# Designing an antibody against an antibiotic biosynthesis monooxygenase

Target, an antibiotic biosynthesis monooxygenase from Gammaproteobacteria: MFIVTVVFEIKPEKLQNFMTEMLLQADNSLLLEPDCHQFDVCQETDEPNRVFLYEVYSNEPAFQVHLASEHFATFSAHTHEWINEKTVNTWLRS

Starting antibody Fv: VH: QVQLQESGAEVMKPGASVKISCKATGYIFTAYYIEWMKQRPGGGLEYIGEIQIRTGTTYYNEKFKGKATFTADTSSNTAYMQLSSLTSEDSAVYYCARLSGLKDYWGQGTTLTVSS VL: DIELTQSPATLSVTPGDSVSLSCRASQSVDDFLHWYQQKSHEPPRLLIKYASTLASGIPSRFSGSGSGTDFTLSINSVETEDFGMYFCGQIYTISKTFGGGTKLEIK

Predicted starting complex, target first:
């Protein structure tokens, strides 16, 4: 399994709008990508504008399909101005 | 494939309301937004706003707050835009669309004429 | 709102000419700018996405360039089916805006 983790720093005044978009994107990845197996959206306990994603794909090409999807493009277009920082890491599940 | 079919042309009097429909086929309706645009004769496009079908969450351009109201019926895969308190400034072609930045799908347009 | 200013308002050309259309934003939109073509009595058709990426099914004689505030749509060797209106639109903000258009017409 190919694992992707993302940490966002979101503008506090846009957090609720971001979470609405993020949850739609998570649902769309699970619904529309056969090779997306898990997509968790989490908020840091003491800093809710820090948002953490845990994503599970069959392999790295499956993640490339995700990055090329219409629903990812829509998410990016709606949210890009609300994001102060985005950090992406990739992992192989042992 | 993906198709958006709008309701037919409307002729209305000032002060009335009108409801334009947008029937979606060929895709999972709840996975996407429906967006609405206005185009006056000889003019450019104006963005009215959008509805996230899954949640019913709406965004309206400030210019159209109180003018436009978006709804959707997931049982019939149809989005609606209601325009209230019509004036001659509302005379235009109205489009529904599904815009992704990768591929765009547009309705055929609904012509609204408001005259006394 | 981000204002998009297109110039010129009208371009009169002969088929085979090469042309450039300008779109200027009142503030930076990075590369979040699309170009559309519109024929009479038809909805807009996406030509160029994200300033420079050709949309699916669009001929390679169309190209886009620019970022930030200044954008250009270029057509190499205009064909008769290319005459019509051209709009730029920004998707940088949720409150999307469009340019006033450039009419490409036969000389």
């Amino acid at each position: 399994m190919f694992i992707v983790t993302v940490v966002f720093e979101i503008k506090p005044e846009k957090l609720q709008n971001f979470m609405t978009e993020m949850l739609l994107q998570a649902d769309n990845s699970l619904l529309l990508e056969p090779d997306c197996h898990q997509f968790d959206v989490c908020q840091e306990t003491d800093e809710p504008n820090r948002v953490f994603l845990y994503e599970v794909y069959s392999n790295e090409p499956a993640f490339q399909v995700h990055l090329a999807s219409e629903h990812f493009a829509t998410f990016s277009a709606h949210t890009h101005e609300w994001i102060n920082e985005k950090t992406v890491n990739t992992w192989l599940r042992s | 494939q993906v198709q958006l079919q709008e309701s037919g042309a409307e002729v209305m009097k000032p002060g009335a309301s009108v409801k334009i429909s947008c029937k979606a086929t060929g895709y999972i309706f709840t996975a996407y937004y429906i967006e609405w645009m206005k185009q006056r004769p000889g003019g450019g496009l104006e963005y009215i706003g959008e509805i996230q079908i899954r949640t019913g969450t709406t965004y309206y351009n400030e210019k159209f707050k109180g003018k436009a109201t978006f709804t959707a019926d997931t049982s019939s895969n149809t989005a609606y835009m209601q325009l209230s308190s019509l004036t001659s400034e509302d005379s235009a072609v109205y489009y529904c669309a599904r815009l992704s930045g990768l591929k765009d799908y547009w309705g055929q347009g609904t012509t609204l004429t408001v005259s006394s | 709102d981000i204002e998009l200013t297109q110039s010129p308002a009208t371009l009169s050309v002969t088929p085979g000419d090469s042309v450039s259309l300008s779109c200027r934003a009142s503030q930076s939109v990075d590369d979040f700018l699309h170009w559309y073509q519109q024929k009479s009595h038809e909805p807009p058709r996406l030509l160029i996405k994200y300033a420079s990426t050709l949309a699916s099914g669009i001929p390679s004689r169309f190209s886009g360039s620019g970022s930030g505030t200044d954008f250009t749509l270029s057509i190499n060797s205009v064909e008769t089916e290319d005459f019509g209106m051209y709009f730029c639109g920004q998707i940088y903000t949720i409150s999307k805006t469009f340019g006033g258009g450039t009419k490409l017409e036969i000389k």

The site is almost entirely helical and draws on two stretches of the target, T20 to L32 and A68 to W82. Target residues carry no prefix, while H: and L: mark the antibody's heavy and light chains, each numbered sequentially. Nothing here is measured: all structures and effects on binding are computed.

## Design 1

In which direction do H:S100→T and L:T93→V shift affinity?

Prediction: Upward; affinity likely rises, and both replacements are kept. In CDR-H3, threonine preserves serine's hydrogen bond and packing with E70 while adding a methyl group. Nearby, H:Y32 settles against E70 and H71. L:V93, like the threonine before it, only grazes E81. The gain may arise around E70, though neither replacement is tested alone.

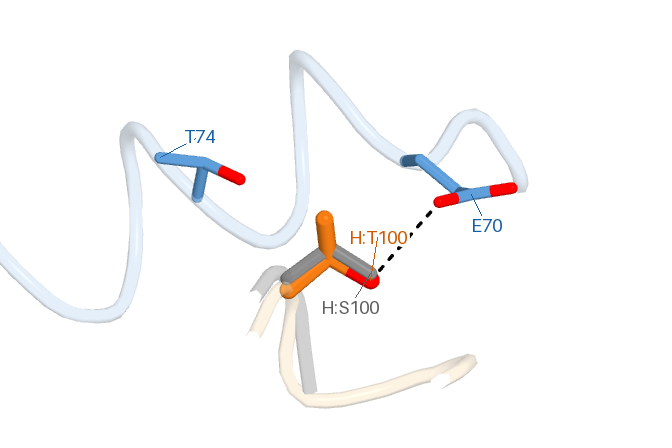
H:S100→T beside E70 and T74, with the old side chain gray, the new one orange and target residues blue. Throughout, dashed lines are the polar contacts of just the one model drawn; the description keeps to bonds found in a majority of the models.

## Design 2

Do H:Y32→F and L:V93→S strengthen the antibody's hold?

Prediction: Yes, modelled binding strengthens, and both carry forward. Without its hydroxyl, the CDR-H1 ring still lies against E70 and H71 and also reaches target L32, a leucine that plausibly prefers a less polar neighbour. L:S93 remains at the fringe of E81. Elsewhere, H:R54 trades its D27 salt bridge for a hydrogen bond to N28.

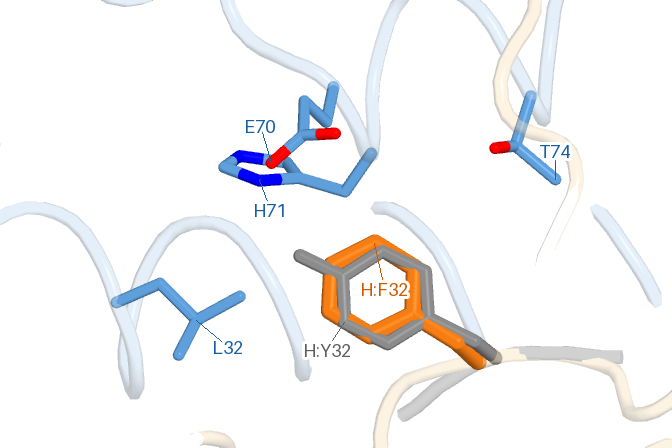
H:Y32→F with target L32, E70, H71 and T74.

## Design 3

How would you characterise the effect of H:Q52→M with L:F32→P?

Prediction: Unfavourable; expected binding suffers, and the pair is dropped. Methionine in CDR-H2 keeps the L24 contact and adds T20, but proline in CDR-L1 gives up the ring that rested on H80. That loss may outweigh the added packing.

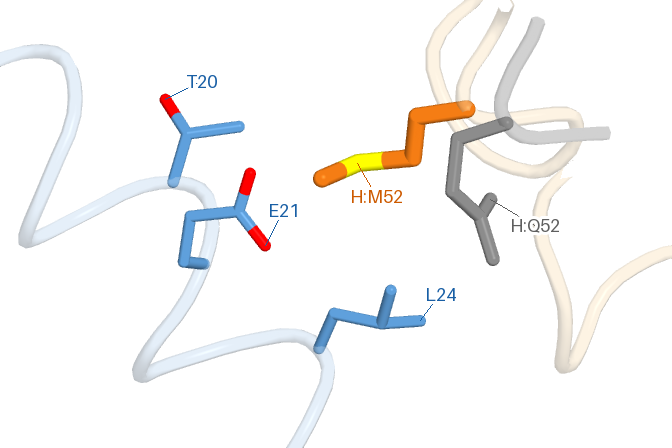
H:Q52→M with T20, E21 and L24.

## Design 4

What's the likely effect of H:Y33→N with H:E50→L?

Prediction: Likely a large loss in binding, so neither stays. H:Y33 in CDR-H1 normally hydrogen-bonds to E21 and lies against T74 and H78, while H:E50 in CDR-H2 hydrogen-bonds to H78. The variant cannot be placed reliably, so the loss of these interactions is only an inferred cause.

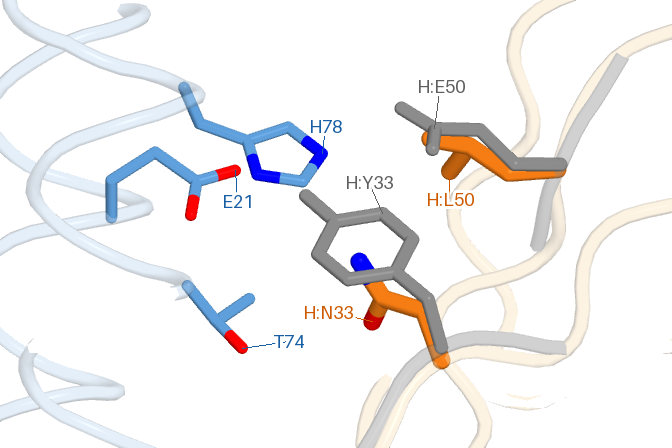
H:Y33→N and H:E50→L overlaid on the earlier pose, near E21, T74 and H78.

## Design 5

True or false: H:R98→F with L:F32→L makes a weaker binder?

Prediction: True, it is modelled as far weaker and is discarded. Phenylalanine in CDR-H3 cannot reproduce arginine's salt bridge to E70, and the light-chain leucine leaves H80 and merely brushes A73. With both contacts gone, the antibody also shifts on the target.

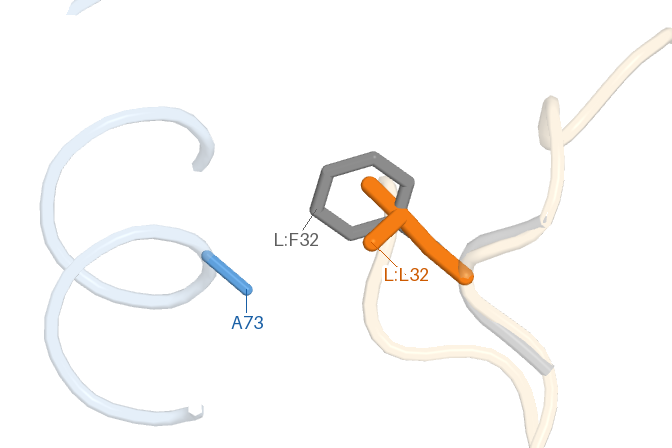
L:F32→L near A73, with the old binder overlaid on the new pose.

## Design 6

True or false: compared with the best design so far, L:I91→F changes binding very little?

Prediction: False; computed binding improves, and the replacement is kept. Isoleucine in CDR-L3 hardly reaches H80, whereas phenylalanine sits against A77. Alanine's small side chain probably leaves room for a broad ring to cover the helix.

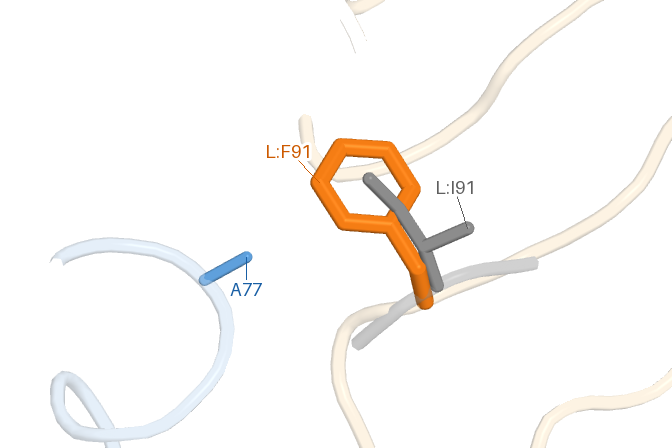
L:I91→F beside A77.

## Design 7

Which way do H:E50→Q and L:F32→R move affinity?

Prediction: Downward; affinity likely drops steeply, and neither is kept. Glutamine loses glutamate's hydrogen bond and close fit with H78. Arginine stays on H80 and even hydrogen-bonds to it, but L:F91 comes off A77. The new bond apparently cannot repay these losses.

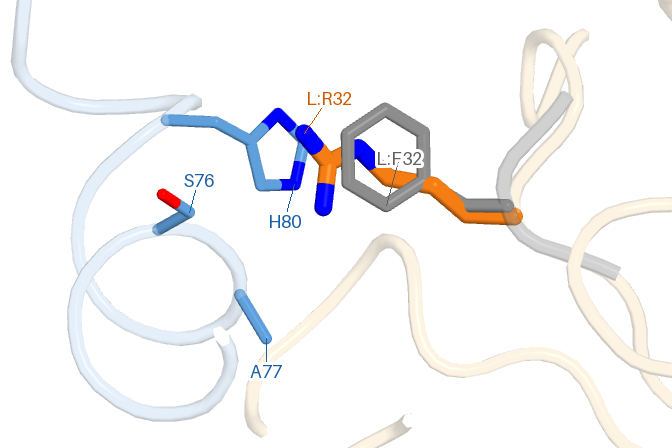
L:F32→R with S76, A77 and H80.

## Design 8

Do H:R54→S and L:F32→D tighten the antibody's grip?

Prediction: No, expected binding gets much weaker, and both are dropped. No dependable bound structure emerges. Serine cannot supply the CDR-H2 salt bridge to D27, and aspartate has no ring to lay against H80; either could be responsible.

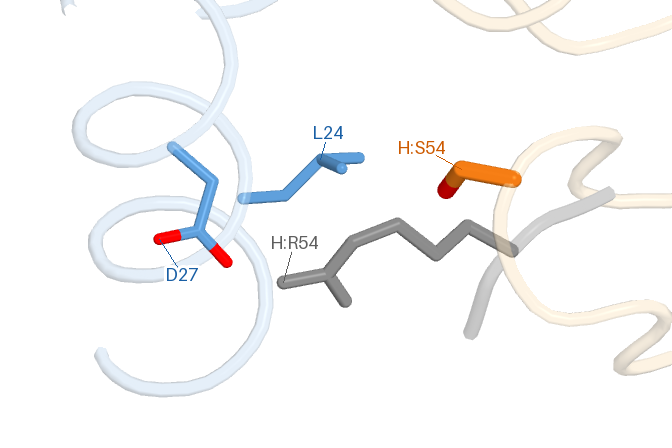
H:R54→S with L24 and D27.

## Design 9

How would you characterise the effect of H:F32→W with L:Y92→F?

Prediction: Strongly unfavourable; modelled binding suffers, and neither stays. Their own contacts do not explain it. Tryptophan still meets target L32, E70 and H71, and L:F92 in CDR-L3 retains its backbone hydrogen bond to H80 and its packing with H80 and E81. H:I28 and H:T55 lose contacts, perhaps because the bulkier ring disturbs the fit.

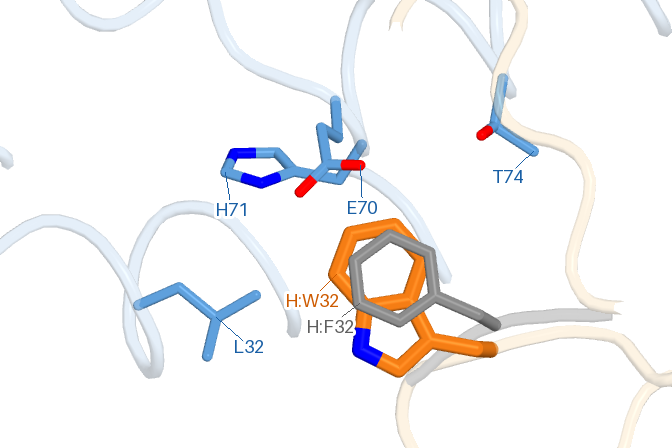
H:F32→W with target L32, E70, H71 and T74.

## Design 10

What's the likely effect of H:F32→Y with H:K103→N?

Prediction: Likely a loss in binding, so the pair is set aside. Asparagine in CDR-H3 keeps lysine's contact with E70 and adds a hydrogen bond, but the restored tyrosine only skims target L32, E70 and H71. Together with design 2, this suggests that the hydroxyl is unwelcome here.

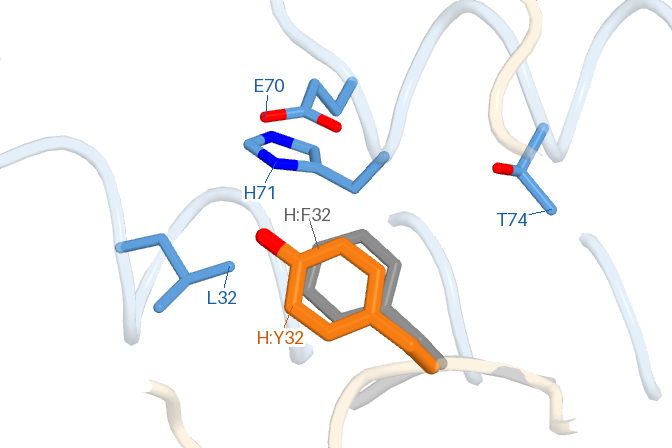
H:F32→Y with target L32, E70, H71 and T74.

## Design 11

True or false: H:A31→Y with L:F91→L weakens binding?

Prediction: True, computed binding is far weaker, and both are discarded. Tyrosine in CDR-H1 keeps the backbone hydrogen bond to N28 and spreads over target L31 and L32, but H:I28 loses those same leucines, so the packing seems merely to change hands. Meanwhile L:L91 scarcely reaches A77, where the ring sat.

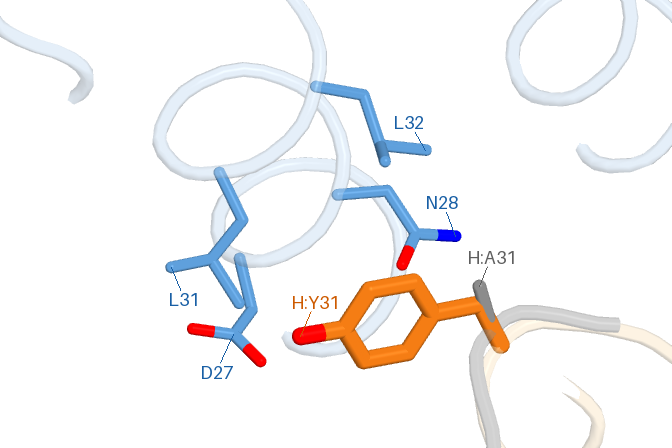
H:A31→Y with target D27, N28, L31 and L32.

## Design 12

True or false: compared with the best design so far, H:I53→P with L:F32→Y changes binding very little?

Prediction: False; expected binding improves, and both carry forward. Tyrosine keeps a ring on H80 and adds A77, while L:I94 now meets H78 and W82. Neither H:I53 nor H:P53 makes lasting target contact, although proline might help by shaping CDR-H2.

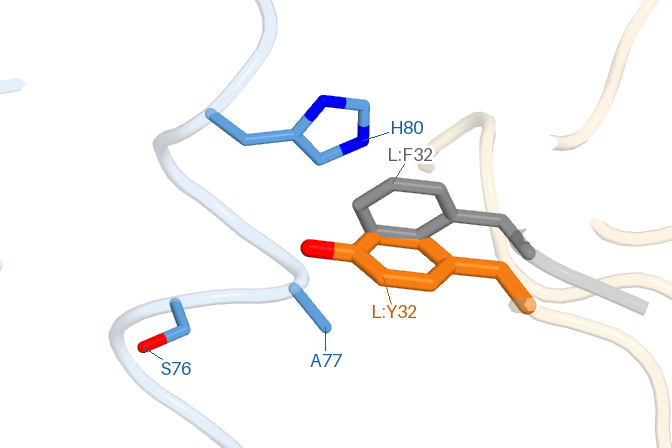
L:F32→Y with S76, A77 and H80.

## Design 13

In which direction do H:Y33→I and L:S93→L shift affinity?

Prediction: Downward; affinity likely drops sharply, and neither is kept. The variant's placement is too uncertain to read contacts from. L:S93 only grazes E81, so suspicion falls on removing the tyrosine, which hydrogen-bonds to E21 and rests on H78.

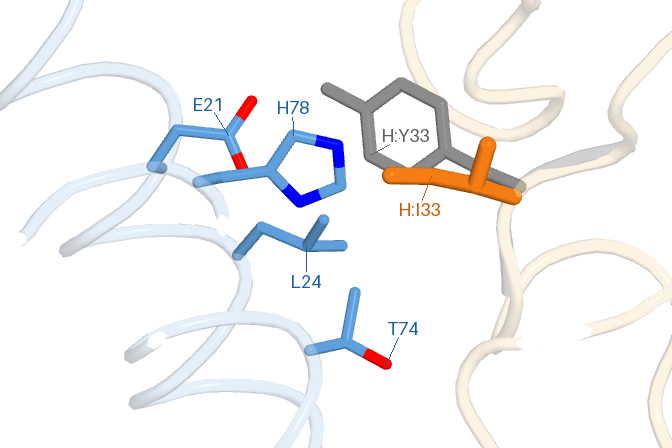
H:Y33→I overlaid on the earlier pose, near E21, L24, T74 and H78.

## Design 14

Do H:R54→K and H:R98→A strengthen the antibody's hold?

Prediction: No, modelled binding gets weaker, and both are dropped. Lysine preserves the D27 salt bridge, but alanine forfeits the one to E70, and H:T100 loses its hydrogen bond there too. Stripping E70 of these partners seems the likelier cause.

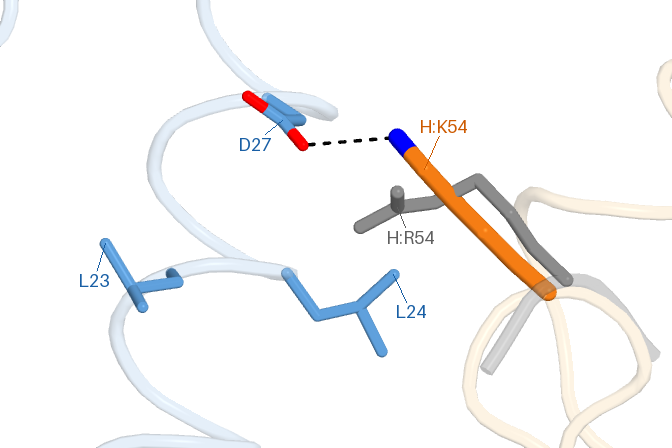
H:R54→K with L23, L24 and D27.

## Design 15

How would you characterise the effect of H:F32→R with H:Y33→R?

Prediction: Very unfavourable; expected binding suffers heavily, and neither stays. No trustworthy complex is obtained. Two flexible, positive side chains probably cannot stand in for rings that together cover target E21, L32, E70, H71 and H78, even with glutamates nearby.

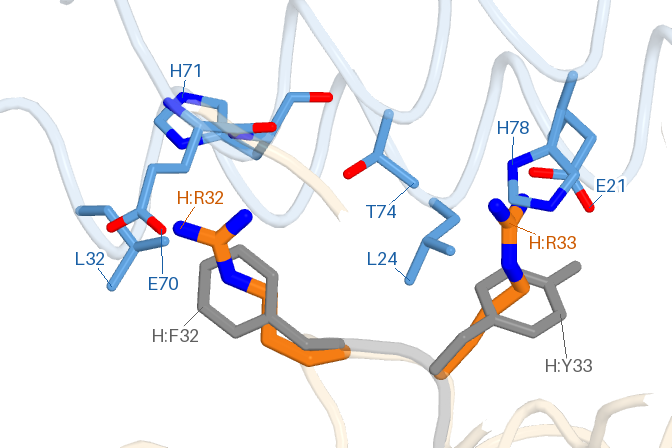
H:F32→R and H:Y33→R overlaid on the earlier pose, near target E21, L32, E70, H71 and H78.

## Design 16

What's the likely effect of H:Y33→Q?

Prediction: Likely a loss in binding, so tyrosine stays. Glutamine still touches H78 but loses the hydrogen bond and packing with E21, and L:I94 leaves H78 and W82. This lone replacement suggests that tyrosine's value lies in spanning E21 and H78.

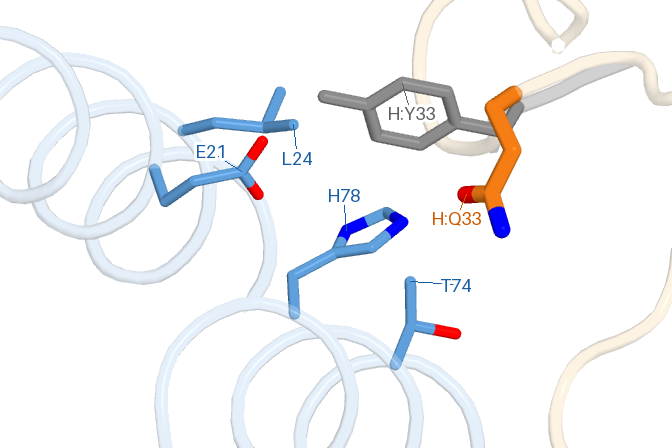
H:Y33→Q with E21, L24, T74 and H78.

## Which design comes out on top?

Design 12 is predicted to bind far better than the start. It carries H:Y32→F, H:I53→P, H:S100→T, L:F32→Y, L:I91→F and L:T93→S.

Its sequence: VH: QVQLQESGAEVMKPGASVKISCKATGYIFTAFYIEWMKQRPGGGLEYIGEIQPRTGTTYYNEKFKGKATFTADTSSNTAYMQLSSLTSEDSAVYYCARLTGLKDYWGQGTTLTVSS VL: DIELTQSPATLSVTPGDSVSLSCRASQSVDDYLHWYQQKSHEPPRLLIKYASTLASGIPSRFSGSGSGTDFTLSINSVETEDFGMYFCGQFYSISKTFGGGTKLEIK

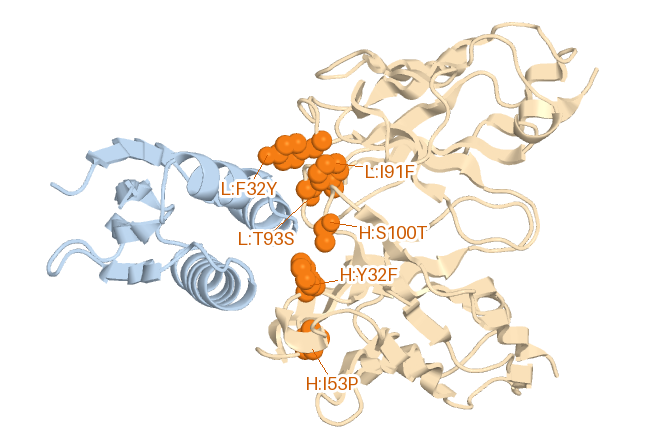
The final complex, with the target pale blue, the antibody pale orange and side chains that differ from the start as orange spheres.

## What does this target want from a binder?

The predictions favour well-fitted aromatic rings along the helices. The clearest cases, each tested alone, are H:Y33 across E21 and H78, and L:F91 on A77. Paired replacements also support H:F32 against target L32, E70 and H71, and L:Y32 against A77 and H80.

Around the rings, they favour matched polar partners: H:R98 and H:T100 for E70, a positive side chain such as H:R54 for D27, and H:E50 for H78. H:A31 and L:Y92 add backbone hydrogen bonds to N28 and H80.

They disfavour removing those rings or neutralising H:R98 or H:E50, and, less certainly, enlarging H:A31 or H:F32. An extra contact is not expected to help when it costs an established one.